Biochemist: The target is transcription elongation factor GreB from an unclassified Anaeromyxobacter, possibly just one domain of it.

Target sequence: MKKGETPIKPTQPGSPLRYITPQGYRKIAAEHERIWTVLRPGIVAEVEAAAALGDRSENAEYIYGKRKLRELDRRLRFLSELMDGLTVLDPKPHPTGKAYFGAWVVVEDDEGEERAYRLVGPDEADASAGYISVDAPLGRALLGKAEGDRARVQRPAGKLVLTVVEVRWTPPHPGSTPR

Starting binder, a 70-residue minibinder: MLTEEEKKRILEAVKKIYEAMKKASGGEVSEAFIEMLLSIAIMVNADLPAEEIIKALEELLEEFKKYLAQ

Predicted structure:
Amino acid sequence: MKKGETPIKPTQPGSPLRYITPQGYRKIAAEHERIWTVLRPGIVAEVEAAAALGDRSENAEYIYGKRKLRELDRRLRFLSELMDGLTVLDPKPHPTGKAYFGAWVVVEDDEGEERAYRLVGPDEADASAGYISVDAPLGRALLGKAEGDRARVQRPAGKLVLTVVEVRWTPPHPGSTPR
Amino acid sequence: MLTEEEKKRILEAVKKIYEAMKKASGGEVSEAFIEMLLSIAIMVNADLPAEEIIKALEELLEEFKKYLAQ
């Protein structure tokens, strides 16, 4: 599979811990492309310029540049291997109305505070965006829930009880970003 | 409509994934994860109407529960 292209839809289900949306995959592929085409060449040029100045063992720019280059190469290898192992799925509405991979789950806590979460695989999880891994405690608690169901999550701050207000397969209203 | 051969293939694939997850997680794989696995397997193998997906899921989940009881 060429990097940056969305893979062909699979014919086998694959592990849920390796599921990713097309958008999530493209984001990873874009990071790989940016490192390969922008960041790495820039660091290579800096290392070459620093090397032209003489004593490499005491040149801070040379030493820093070589270390950064190794970090970028490790990241490139990691991203390539990550993308090769992912199962890209475009989520479809589940006919039962239950929350599964790719669903947005709107919940309400005991205090009436509404939040929206998206159930995703671990490689797409992002707590600041409300993308919760199906394998994380909150994700496990919401998985398989439908409108009207309650979910209980044990957290360090205490038990959290949530009521599912809605399960949707498109993002909530504009500006209703999960927290 | 899924054929019996397709259902058998799906069931075997999900059993393999389940066993790998069970081994990795120390034996805990929830029914919700199993339902998700079966649902995904059904939906990636065929572009079916909702009614057929629900029927296939009910059938395969029942078969999977028999497997778990062994």

Where does it sit?

Structural biologist: Against target loops that include P16, Y19, H94, P95, Y100 and L143. The binder's second helix supplies most contacts, flanked by the first and third. Every structure and outcome here is computed; none is measured. Each candidate is compared with the template, the best design so far.

Biochemist: Binder E35 forms a salt bridge with target K98 and hydrogen-bonds to Y100. Weaker or stronger with E35→L?

Structural biologist: Predicted to be much weaker, with no reliable placement on the target. Leucine cannot hydrogen-bond through its side chain, and this spot probably needs a polar group.

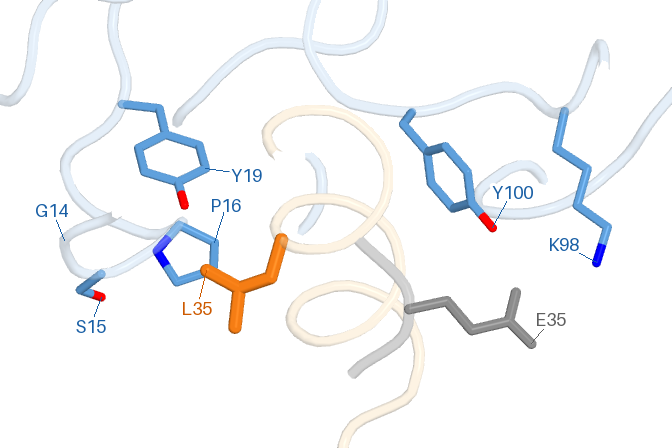
E35→L near target K98 and Y100, overlaid on the template's pose, with the old side chain gray, the new one orange and target residues blue. Dashes in these pictures mark polar contacts in a single prediction; only those that persist from model to model count as bonds in the text.

Biochemist: Binder R9 grazes target Q12, S39 hydrogen-bonds to H94, and I40 rests against P13, Y19 and L89. True or false: R9→Y, S39→N and I40→V together would favor binding.

Structural biologist: False; they are predicted to disfavor it heavily, and the pose becomes uncertain. Valine may underfill its hydrophobic site, or asparagine may fit poorly beside H94, but the three replacements cannot be separated.

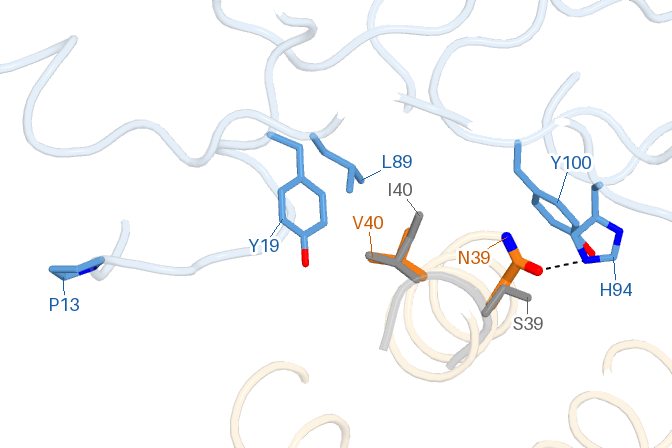
S39→N and I40→V with target P13, Y19, L89 and H94.

Biochemist: Binder A32 lies against target L143. Would you expect A32→T to help engagement?

Structural biologist: No, it should hinder it greatly. Threonine still meets L143, but the binder shifts, gaining contacts with Y19 and T96 while its I17 leaves P13 and G14, and its F33 leaves P16. A branched side chain seems too bulky here.

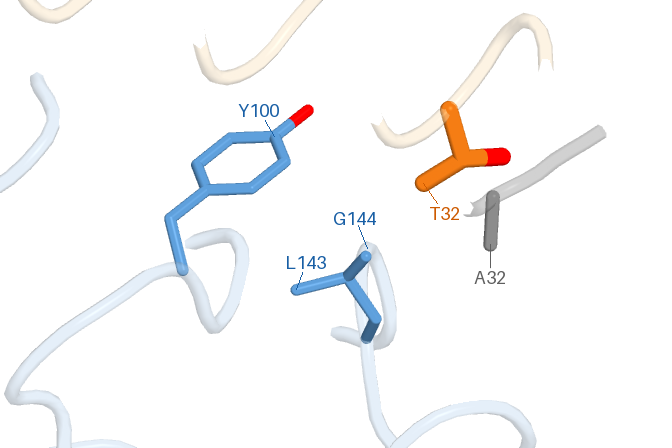
A32→T beside target Y100, L143 and G144.

Biochemist: Binder M36 touches target P16, Y100, F101 and L143. Weaker or stronger with M36→E?

Structural biologist: Weaker, by prediction. The binder adopts a different pose, with the glutamate hydrogen-bonding to T96 and lying against H94, P95 and Y100. Burying a charge in the original hydrophobic cluster is probably too costly.

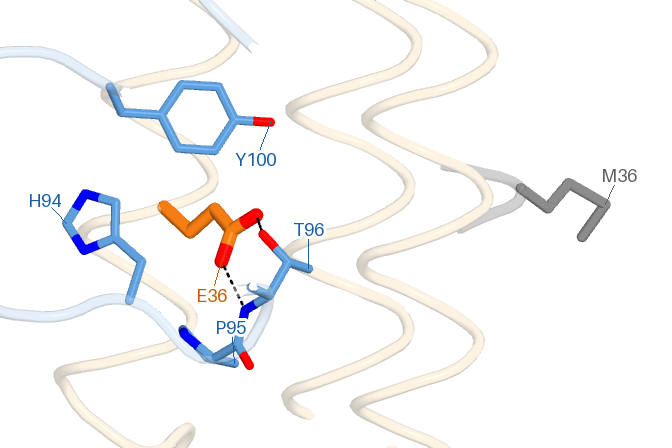
M36→E with target H94, P95, T96 and Y100, the template overlaid on the new pose.

Biochemist: On the third helix, binder I53 contacts target P95. True or false: I53→R would favor binding.

Structural biologist: False; predicted binding suffers badly, and no dependable pose emerges. A proline ring offers a compact nonpolar surface, which likely suits isoleucine better than a long, charged arginine.

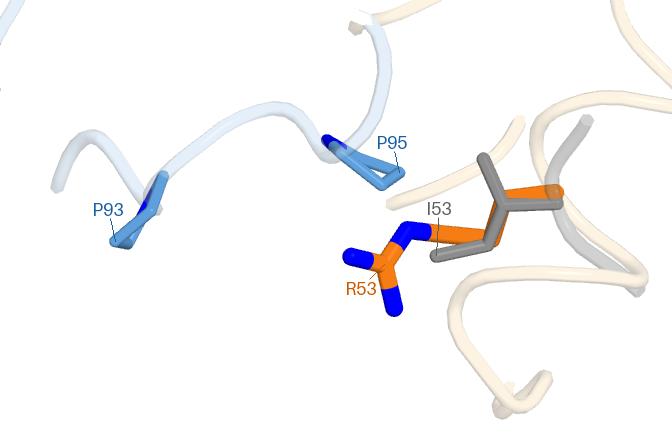
I53→R near target P93 and P95.

Biochemist: Binder F33 touches target P16, V134, D135 and L143. Would you expect F33→E to help?

Structural biologist: No, it should hinder engagement. The pose changes, and the glutamate makes no lasting target contact. Presumably a carboxylate cannot replace the ring on this largely nonpolar patch.

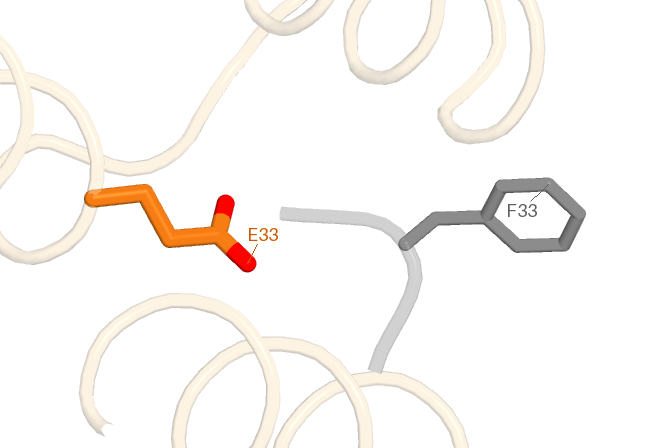
F33→E with the template overlaid on the new pose and no target residue close enough to draw.

Biochemist: Binder V44, at the end of the second helix, touches target K9. Weaker or stronger with V44→Q?

Structural biologist: Stronger in the prediction, so this becomes the template. Glutamine lies against L89, perhaps thanks to its longer reach. Other contacts rearrange too: binder A20 gains P16, M21 and F33 gain L17, while I17 loses P13 and G14, and F33 loses P16. The benefit may partly reflect that reseating.

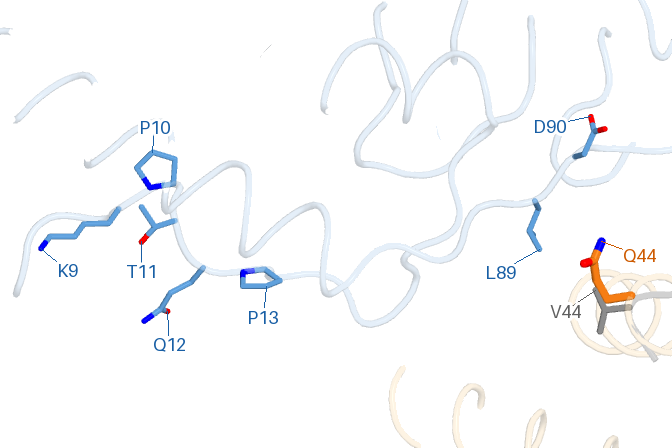
V44→Q among target K9, P13 and L89.

Biochemist: Now binder A24 touches target P16, E35 pairs with K98 and Y100, and L37 leans on Y19. True or false: A24→F, E35→D and L37→D would favor binding.

Structural biologist: False; the modelled binding is far poorer. Phenylalanine leaves P16 and only brushes Q12. D35 keeps the salt bridge and hydrogen bond, and D37 hydrogen-bonds to Y19. Lost nonpolar packing could outweigh those polar contacts, though no single replacement can be blamed.

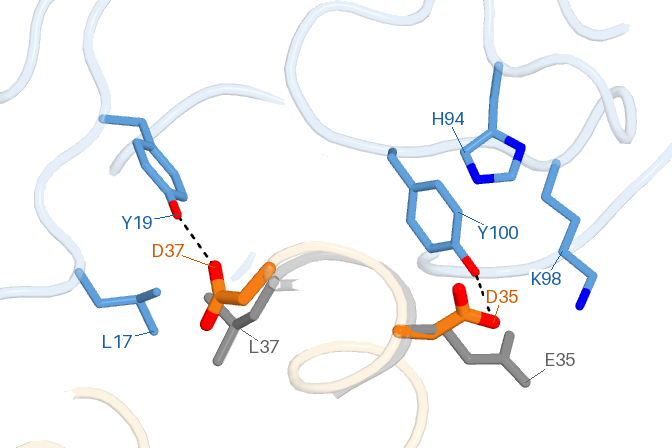
E35→D and L37→D with target Y19, K98 and Y100.

Biochemist: Binder Q44 rests on target L89. Would you expect Q44→N to help?

Structural biologist: No, it should be a large setback. Asparagine only skims L89 and K92, and the pose shifts, separating binder A20 from P16 and M36 from V134. The amide is retained, so the extra methylene of glutamine seems to matter.

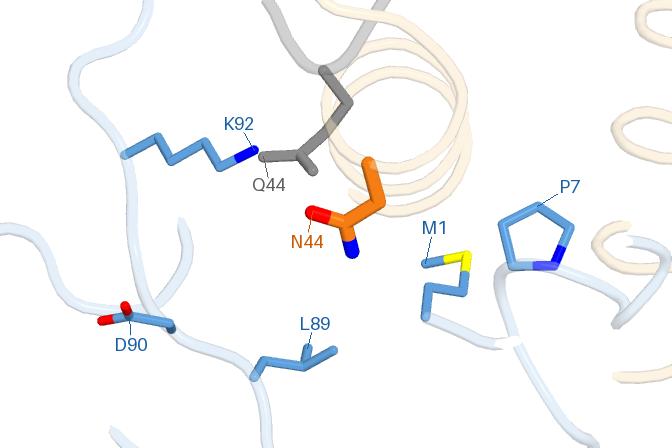
Q44→N near target L89, D90 and K92.

Biochemist: Binder F33 now touches target L17 and L143, while R9 and the loop residue A46 make no consistent contact. Weaker or stronger with R9→K, F33→M and A46→K?

Structural biologist: Predicted stronger, and the template takes all three. Methionine meets V134 and L143, although binder M21 loses L17. Neither lysine holds on to the target. A flexible nonpolar chain may fit well at 33, but the gain belongs to the set.

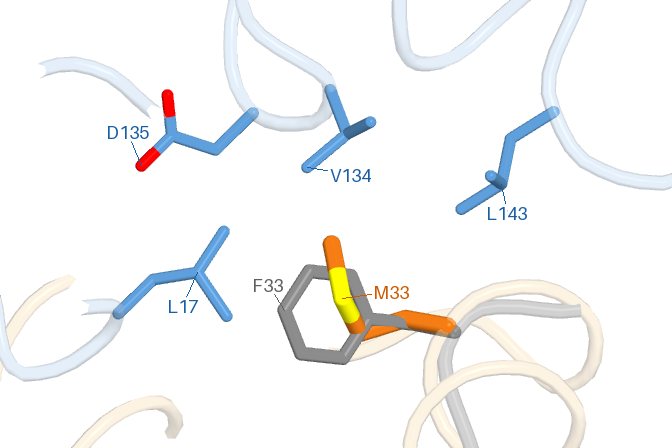
F33→M with target L17, V134, D135 and L143.

Biochemist: Back to binder A32, against target L143. True or false: A32→G would favor binding.

Structural biologist: False; it is expected to disfavor binding. Glycine is only marginally in contact with Y100 and L143, and it tends to destabilize helices. Given the threonine result, a methyl group looks about the size this spot accepts.

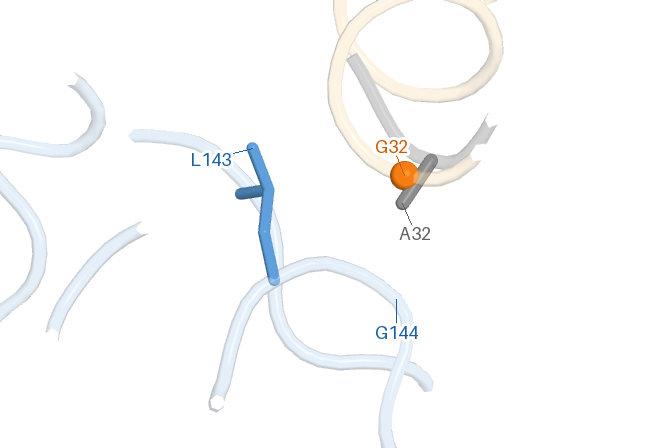
A32→G beside target L143 and G144.

Biochemist: Binder L57, on the third helix, just grazes target H94. Would you expect L57→S to help?

Structural biologist: No, it should hinder engagement. Serine also grazes H94. Binder M43 gains a backbone hydrogen bond to K92 and I54 meets T96, but S39 loses its hydrogen bond to H94. Leucine may support the neighboring helix; its own target contact explains little.

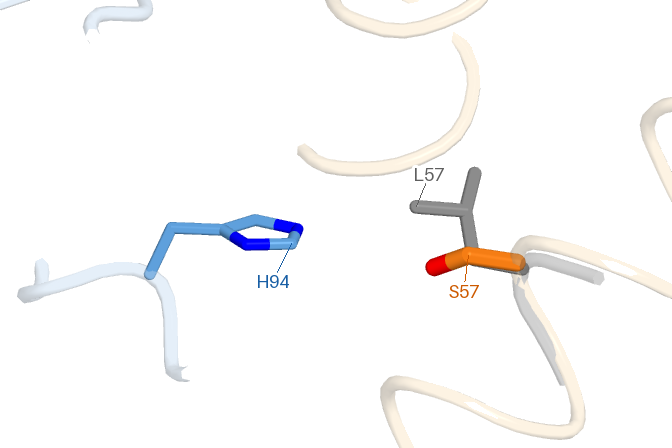
L57→S near target H94.

Biochemist: Binder M33 sits against target V134 and L143. Weaker or stronger with M33→E?

Structural biologist: Computed to be weaker, even though glutamate forms a salt bridge with R140 and keeps L143. It loses V134. As with F33→E, the position appears to prefer a nonpolar side chain.

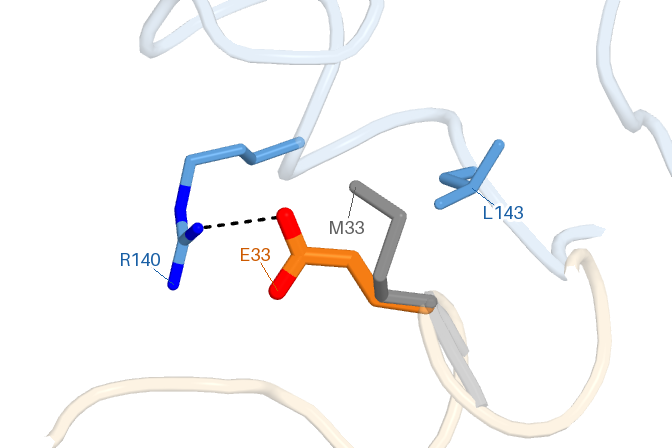
M33→E with target R140 and L143, the template overlaid on the new pose.

Biochemist: Binder E35 still pairs with target K98 and Y100. True or false: E35→Q would favor binding.

Structural biologist: False; predicted binding is about the same, so the template keeps glutamate. Glutamine gives up the salt bridge, and binder A24 loses P16, but the hydrogen bond and packing with Y100 remain. Set beside leucine, this suggests that hydrogen bonding matters more here than charge.

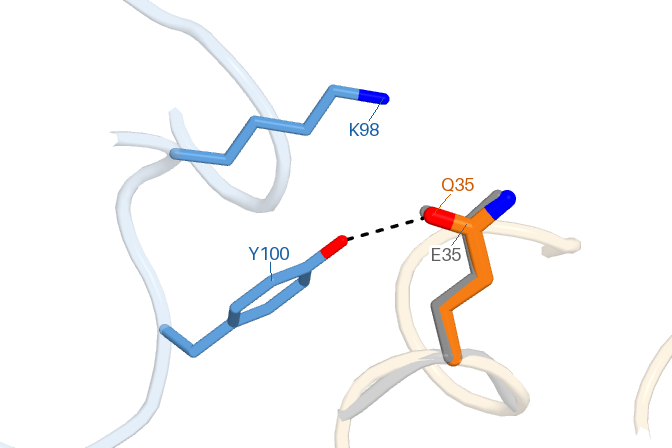
E35→Q with target K98 and Y100.

Biochemist: Binder M36 now contacts target L17, Y19, Y100, F101, V134 and L143. Would you expect M36→L to help?

Structural biologist: No, it should hinder engagement severely. Leucine keeps only Y100, F101 and L143, while binder L37 loses Y19 and M43 loses H94. Being hydrophobic seems insufficient: the pocket probably needs methionine's long, unbranched chain.

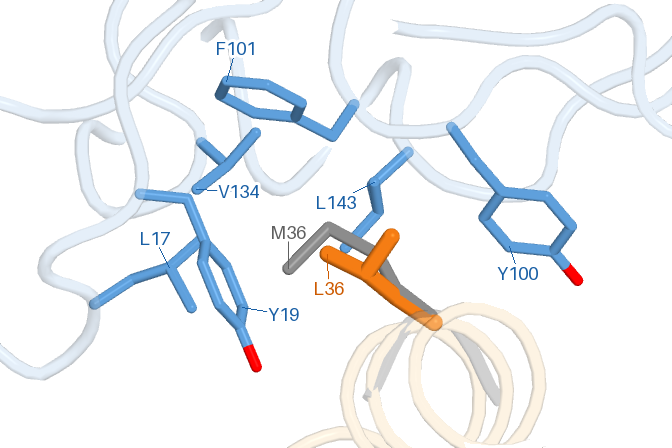
M36→L among target L17, Y19, Y100, F101, V134 and L143.

Biochemist: Which design comes out best overall?

Structural biologist: The one carrying V44→Q, R9→K, F33→M and A46→K. It is predicted to bind far better than the start, with a confidently modelled interface.

Final sequence: MLTEEEKKKILEAVKKIYEAMKKASGGEVSEAMIEMLLSIAIMQNKDLPAEEIIKALEELLEEFKKYLAQ

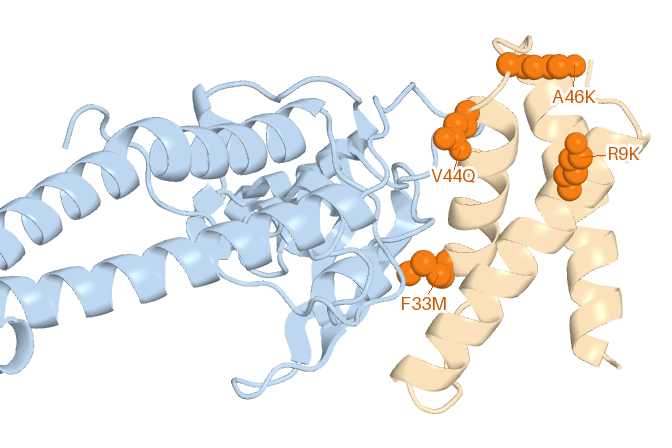
The final complex, with the target pale blue, the binder pale orange and side chains that differ from the start as orange spheres.

Biochemist: So what does this target want from a binder?

Structural biologist: The predictions favor a hydrophobic center on the binder's second helix: methionine at 36 reaching into the pocket around target Y100 and F101, a nonpolar residue at 33 against V134 and L143, and alanine at 32. Around it, they favor glutamate or glutamine at 35 to hydrogen-bond with Y100, glutamine at 44 to reach L89, and isoleucine at 53 on P95, with leucine kept at 57.

The best model also has binder A20, M21 and A24 around target P16, L37 and I40 against Y19, and S39 bonded to H94, though none is tested alone.

The predictions argue against glutamate at 33 or 36, arginine at 53, leucine at 35 or 36, asparagine at 44, and growing or shrinking the alanine at 32. Here, a new salt bridge or hydrogen bond does not appear to repay lost hydrophobic fit.